Minibinder design against SarZ

The target was SarZ, an HTH-type transcriptional regulator from Staphylococcus epidermidis. The site was a mostly helical surface that mixed charged, polar and hydrophobic side chains.

Target sequence: MYVENSYLSKQLCFLFYVSSKEIIKKYTDYLKEYGLTYTGYIVLMAIEDDEKLNIKKLGERVFLDSGTLTPLLKKLEKKNYVIRTREEQDERNLQISLTERGKDIQNVLSDISQSVFNEFNITQEETQNLVEDLQNFVTKNFDKTVEK

Starting minibinder, 64 residues: SRLEYLKYEARKTRNWQVFPNLIYLVLKEGKESEDFPEIVKELKEIIKEYEERVRKAKERIKKQ

Computed backbone of the complex, before any changes:
Amino acid sequence: MYVENSYLSKQLCFLFYVSSKEIIKKYTDYLKEYGLTYTGYIVLMAIEDDEKLNIKKLGERVFLDSGTLTPLLKKLEKKNYVIRTREEQDERNLQISLTERGKDIQNVLSDISQSVFNEFNITQEETQNLVEDLQNFVTKNFDKTVEK
Amino acid sequence: SRLEYLKYEARKTRNWQVFPNLIYLVLKEGKESEDFPEIVKELKEIIKEYEERVRKAKERIKKQ
């Protein structure tokens, strides 16, 4: 109806809702083959090469709390994508890093991301502008590591 | 240079998004070079290398 085009379709929060829901849906279809959820994909892609990081830092990077991350990381460890190691100097500071299999799945997940992105009708210029605007929005409003 | 840095990153990357940036830079700055055909050839090689890394990773993942 015309109401959808006049008010709701121009609302920022609704645009975020549709974008997130539809993008996650597309990813989910590709990720089923690998037994991964969208959140599993995000966590795997967030760990850099040769990096070790604790759960707190990982959670800040991917905007997830430890209650969500801990069971997810256990699943990823069981699949041999990550290693969880305890540093003897800090018994509570569990370190997360990629295995070689984790690096391989990261390549596969990047290819999946490209496949999802190629389904969009968008130019590189539009993409870069959108990324810049969204990065600024997320940083200003949701990144708890940024001081005001 | 920014072009040389992106080429270095592209040869080892596991992130496809490096490539639109590299392609854009080659087209924007490389077109004026008399070495442009060679630059394009190198770009194609780098992309093929990435595709091969993905293919091999898929094979290793499926072998478990």

All structures and effects described here were computed, and none was confirmed by experiment. Each step edited the baseline, meaning the best binder so far, and was compared with it. Edits were carried forward only where stated.

Step 1 was N15D/W16F/V54I. Binder Trp16 lay against target Ser110, Ser113, Gln114 and Phe117, while Asn15 grazed target Ser110 and Val54 met target Asp111. Predicted affinity decreased sharply, and the variant could not be placed reliably. Losing the indole's surface and hydrogen-bond donor may have contributed, though the edits were not separated.

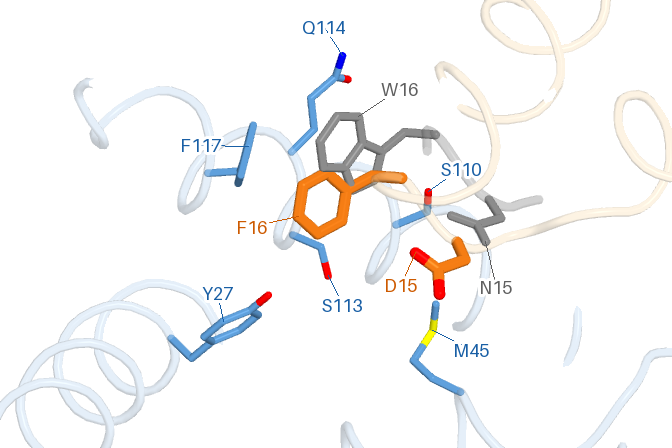
W16F and N15D near target Tyr27, Met45, Ser110, Ser113, Gln114 and Phe117, with old side chains gray, new ones orange and target residues blue. The close-ups each come from a single predicted structure, whose polar contacts are dashed; some don't hold up in repeat predictions, and the text doesn't count them.

Step 2 made P20M/L25Q/I61V. Binder Pro20 brushed target Gln124, Leu25 had no lasting contact, and Ile61 rested on target Tyr34, Arg101, Asp104 and Ile105. The edits were predicted to stabilize the complex and entered the baseline. Val61 reached target Val108 and made a backbone hydrogen bond to target Arg101, while binder Asn15 settled against target Met45. Met20 and Gln25 added no contacts, and no single edit could be credited.

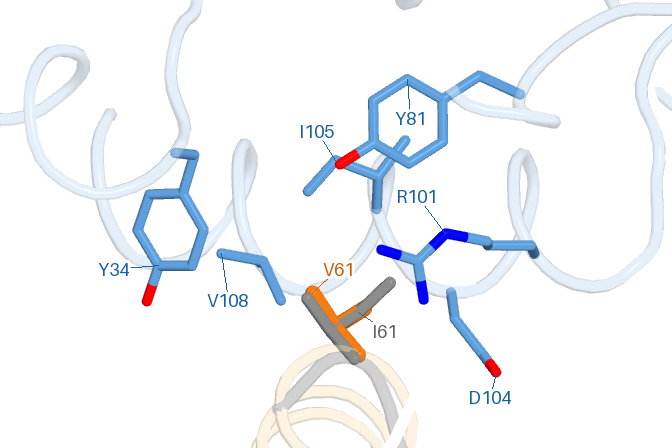
I61V among target Tyr34, Arg101, Asp104, Ile105 and Val108.

In step 3, N15H replaced the loop asparagine beside target Met45. Predicted affinity was essentially unchanged. Histidine kept that contact and hydrogen-bonded to the methionine's backbone, but binder Trp16 left target Phe117, possibly offsetting the gain.

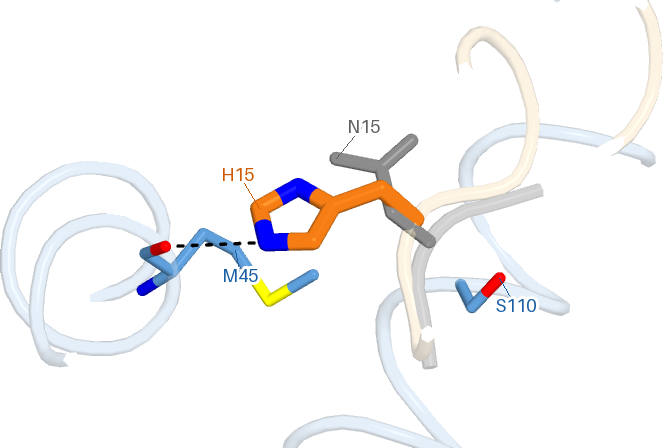
N15H beside target Met45 and Ser110.

Step 4 applied V40I/K48E/V61I to the binder's third helix. Of these residues, only Val61 touched the target, around its Tyr34 and Ile105. The predicted effect was positive, and the variant became the baseline. Ile61 regained its original contacts. Since opposite swaps at position 61 had both accompanied gains, the companion edits may have mattered more.

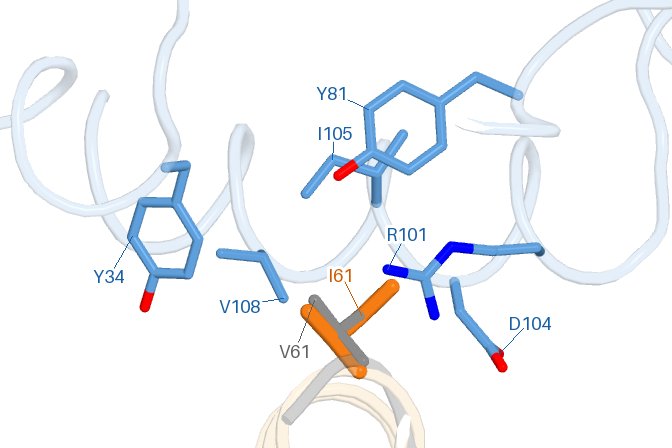
V61I among target Tyr34, Arg101, Asp104, Ile105 and Val108.

Step 5, E9K, reversed a charge in the binder's first helix, off the interface. The predicted effect was neutral. Lysine also found no partner on the target, which probably explains the tolerance.

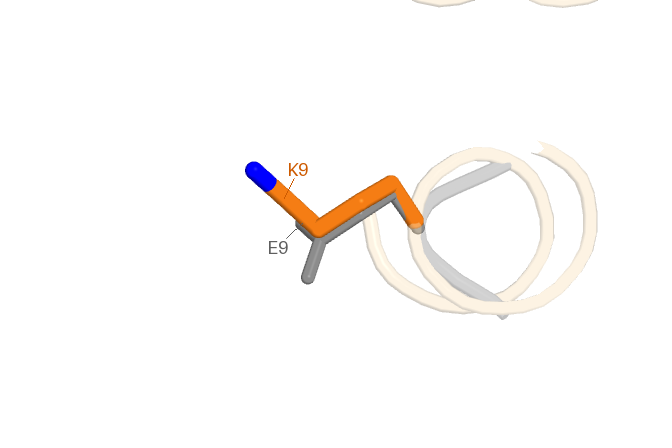
E9K, with no target residue near enough to draw.

Step 6 introduced Q25L/K41E in the second and third helices, where neither old residue held a target contact. Predicted affinity increased, and both edits were kept. The new residues also stayed clear of the target, so contacts did not explain the gain.

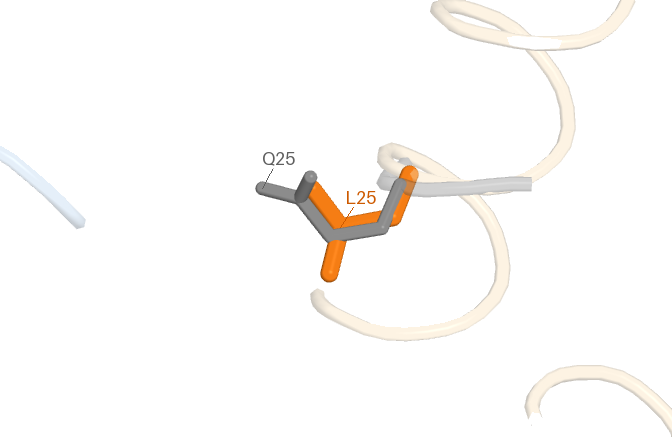
Q25L, with no target residue near enough to draw.

Step 7 was R53H/K58N. Binder Arg53 skimmed target Asn107, and Lys58 formed a salt bridge with target Asp111. The pair was predicted to destabilize the complex severely, leaving no dependable binding geometry. Short, neutral asparagine cannot form that bridge, a plausible cause, though R53H may have shared in the loss.

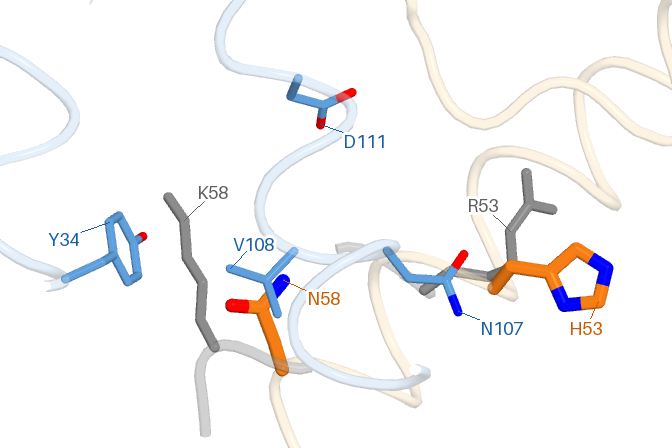
K58N and R53H near target Tyr34, Asn107, Val108 and Asp111.

Step 8 combined G30Y/I61V/Q64D. Binder Gly30 was off the interface, Ile61 occupied the patch around target Tyr34, and Gln64 hydrogen-bonded to target Arg101. The predicted effect was strongly negative. Asp64 gained a salt bridge to that arginine, but Val61 lost target Tyr34 and binder Asn15 lost target Met45. Valine had been tolerated earlier, so Tyr30, which made no target contact, may have strained the fold.

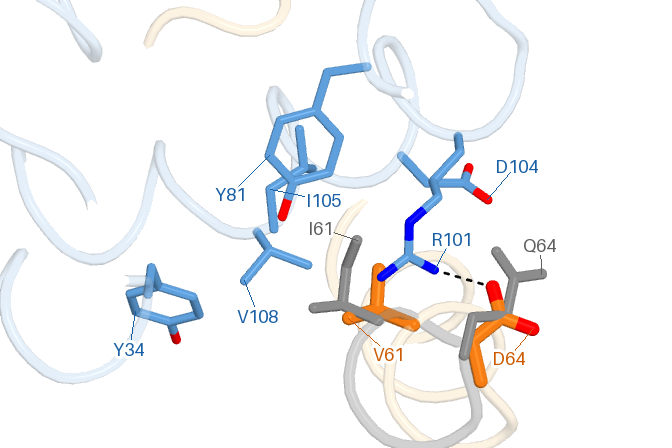
I61V and Q64D near target Tyr34, Arg101, Asp104, Ile105 and Val108.

In step 9, V54Y enlarged a third-helix residue that lay against target Asp111. A large decrease in predicted affinity followed. Tyrosine kept that contact and added target Val108, yet binder Arg14 lost target Lys103 and Asn15 lost target Met45. The bulky ring probably shifted the binder's seating.

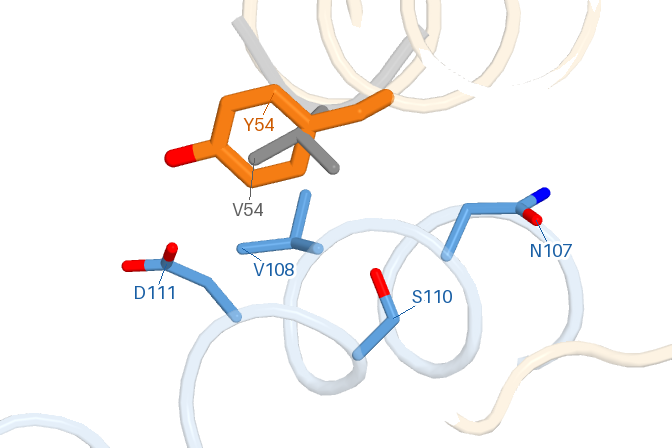
V54Y near target Asn107, Val108, Ser110 and Asp111.

Step 10 made N15D alone, at the loop contact with target Met45. It was predicted to destabilize the complex. Aspartate hydrogen-bonded to target Ser113 instead, and binder Trp16 rearranged its backbone hydrogen bonds and lost its packing against target Ser110 and Ser113. A charged group likely suited the nonpolar methionine less well than a neutral amide did.

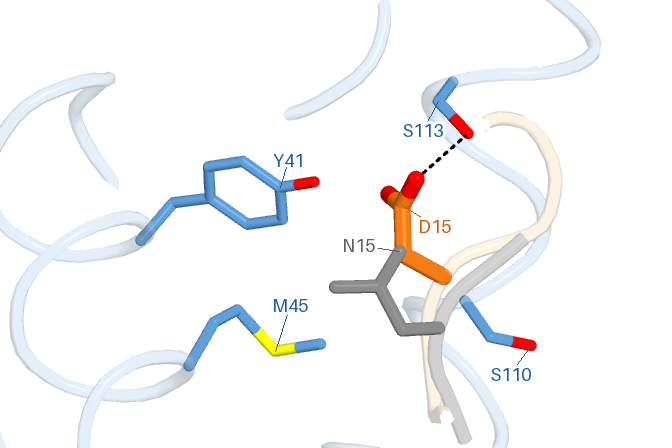
N15D near target Tyr41, Met45, Ser110 and Ser113.

Step 11 was N15S/E32D/I40V, among which only binder Asn15 had a partner, target Met45. Predicted affinity decreased greatly. None of the new residues engaged the target, and binder Trp16 and Gln17 lost hydrogen bonds to target Ser110 and Ser113, respectively. Serine may have been too short to reach the methionine, though its effect was not isolated.

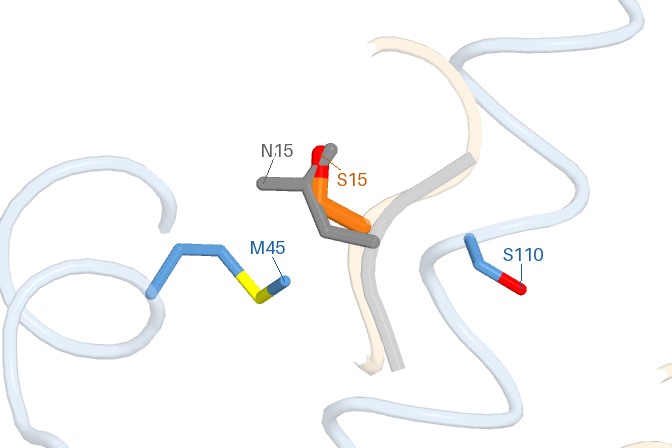
N15S with target Met45 and Ser110.

Step 12 brought N15D/K58I/K63E. Binder Asn15 touched target Met45, Lys58 paired with target Asp111, and Lys63 was free of the target. The predicted effect was negative. Asp15 again turned to target Ser113, and Ile58 traded the salt bridge for contact with target Val108. Binder Lys12 gained a bridge to target Glu48, while Arg14 lost target Lys103 and Gln106. N15D alone had fared similarly and could account for the decline.

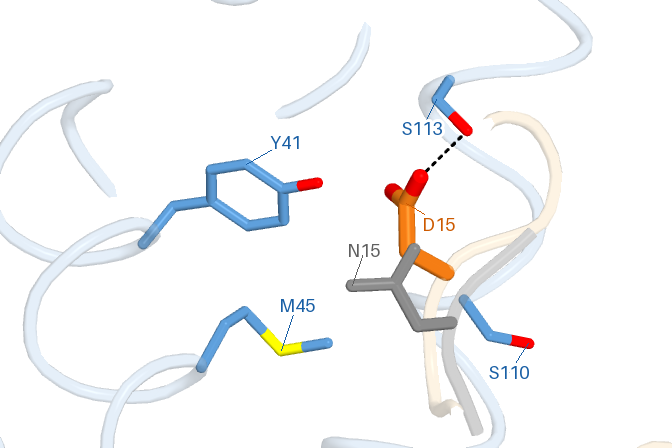
N15D with target Tyr41, Met45, Ser110 and Ser113.

In step 13, R14Y replaced a loop arginine that bridged to target Asp49, hydrogen-bonded to target Gln106 and lay along target Lys103 and Asn107. This was predicted to destabilize the complex greatly. Of those partners tyrosine kept only Asn107, adding a backbone hydrogen bond to target Ser110. The site apparently needed arginine's positive charge and flexible reach.

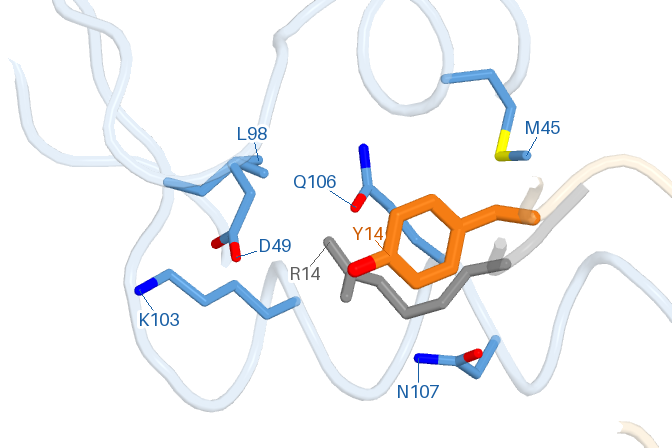
R14Y near target Asp49, Lys103, Gln106 and Asn107.

Step 14 applied N15V/Y24Q/Y50M. Binder Asn15 met target Met45, Tyr24 covered target Gln124 and Glu125, and Tyr50 hydrogen-bonded to target Ser110. Predicted affinity decreased steeply, and the binder's position became uncertain. Removing both aromatic rings while altering the loop may have weakened too much of the interface at once.

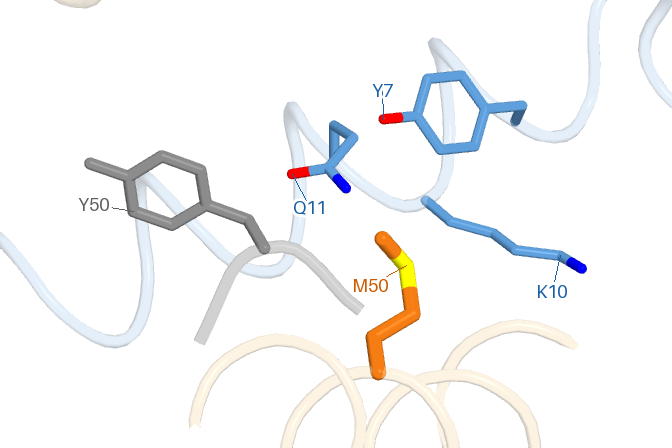
Y50M, with the earlier binder overlaid on the variant's pose, near target Tyr7, Lys10 and Gln11.

Step 15 made A57N/K58T/I61W. Binder Ala57 sat against target Asp104 and Asn107, Lys58 bridged to target Asp111, and Ile61 lay by target Tyr34 and Ile105. The predicted effect was severely negative, with no trustworthy placement. Crowding by the larger side chains and loss of the salt bridge were both plausible causes.

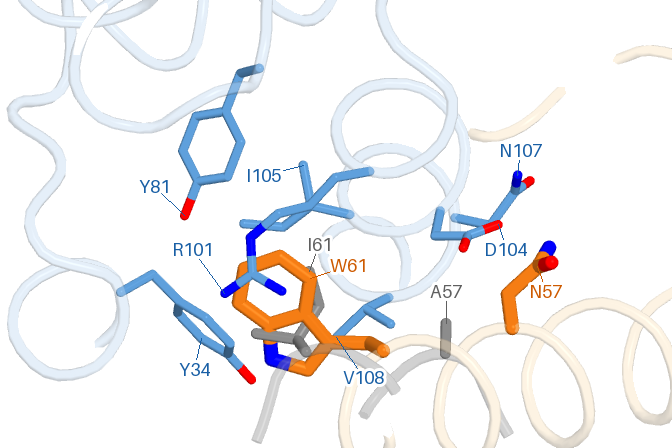
I61W and A57N near target Tyr34, Arg101, Asp104, Ile105 and Asn107.

Step 16 was W16A/Y24L/V54S. Binder Trp16 covered the target helix from Ser110 to Phe117, Tyr24 met target Gln124 and Glu125, and Val54 met target Asp111. Together the edits were predicted to destabilize the complex heavily, and no clear binding mode emerged. Each side chain shrank, so lost packing surface was the likely reason.

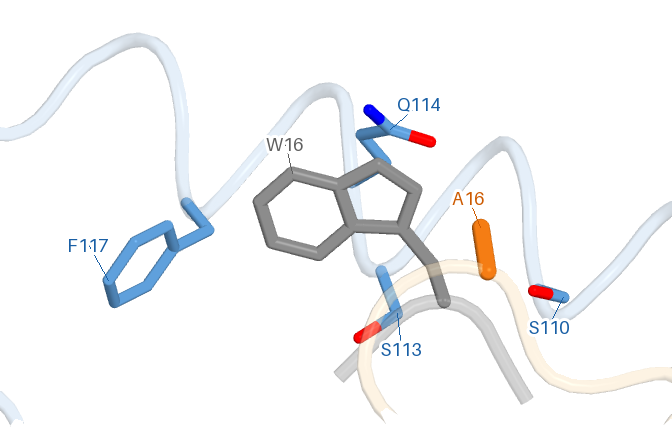
W16A with target Ser110, Ser113, Gln114 and Phe117.

In step 17, M20A shortened a second-helix residue that grazed target Gln124. Predicted affinity increased slightly, and the edit joined the baseline. Alanine made the same marginal contact, so the interface offered no explanation, although a compact helix-forming residue may suit this position.

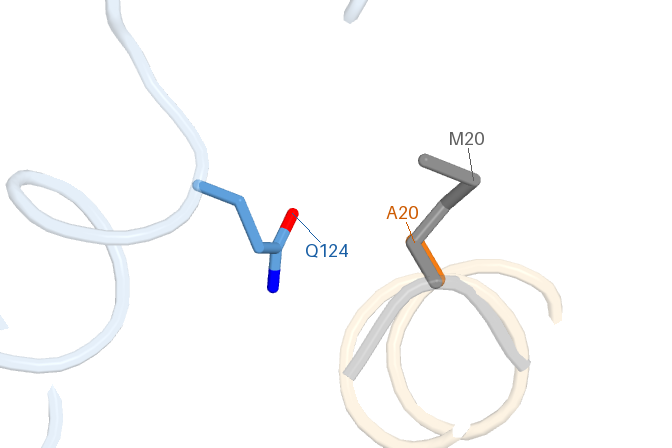
M20A beside target Gln124.

Step 18 introduced R14N/W16L, replacing the binder's salt bridge to target Asp49 and its ring against target Gln114 and Phe117. The predicted effect was large and negative, and the binder had no well-defined placement. Losing both charge and aromatic surface probably unseated this segment.

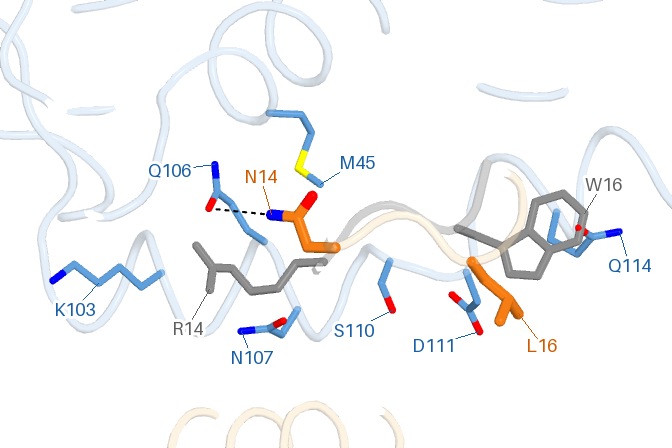
R14N and W16L near target Lys103, Gln106, Asn107, Ser110 and Gln114.

Step 19 combined W16Y/A20M/Y50F. Binder Trp16 reached target Phe117, Ala20 brushed target Gln124, and Tyr50 hydrogen-bonded to target Ser110. Predicted affinity decreased sharply. Tyr16 kept target Ser110, Ser113 and Gln114 but lost Phe117 and the backbone hydrogen bond. Phe50, lacking a hydroxyl, merely rested on target Ser110, and Met20 remained marginal. Because position 20 had mattered only slightly, the aromatic swaps likely caused most of the loss.

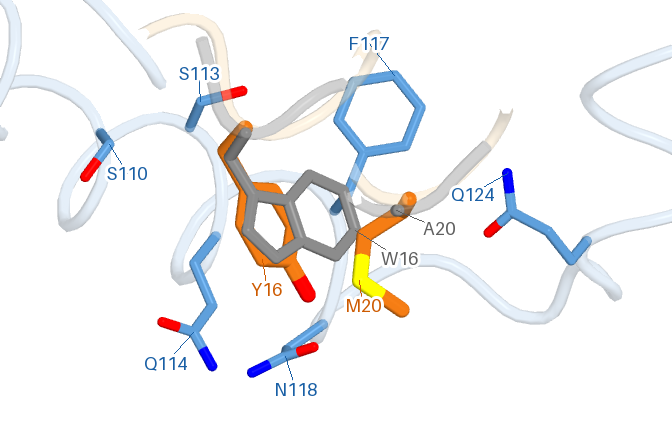
W16Y and A20M near target Ser110, Ser113, Gln114, Phe117 and Gln124.

The best design came from step 17 and differed from the start by P20A/V40I/K41E/K48E. Its predicted affinity was much higher than the starting design's, and its interface was modelled with confidence.

Final sequence: SRLEYLKYEARKTRNWQVFANLIYLVLKEGKESEDFPEIIEELKEIIEEYEERVRKAKERIKKQ

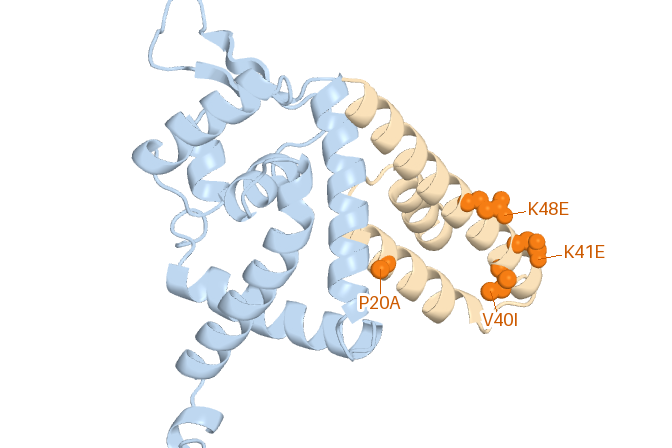
The final complex, with the target pale blue, the binder pale orange and side chains that differ from the start as orange spheres.

The predictions favored a binder with arginine at position 14 to pair with target Asp49, asparagine or histidine at 15 against target Met45, and tryptophan at 16 spanning target Ser110 to Phe117. Binder Gln17 supported that patch, while Asn21 and Tyr24 extended the interface to target Gln124, Glu125 and Gln128. Along the third helix, they favored Tyr50 hydrogen-bonding to target Ser110, compact residues at 54 and 57, Lys58 and Arg60 opposite target Asp111 and Asp104, and a branched aliphatic residue at 61 by target Tyr34 and Ile105.

Single edits argued against tyrosine at binder positions 14 and 54 and aspartate at 15. Combined edits suggested, less firmly, avoiding smaller residues at 16, loss of the Tyr50 hydroxyl or the Lys58 charge, and added bulk at 57 or 61. Overall, the predictions favored preserving the main contact residues and making changes at the rim of the interface or away from it.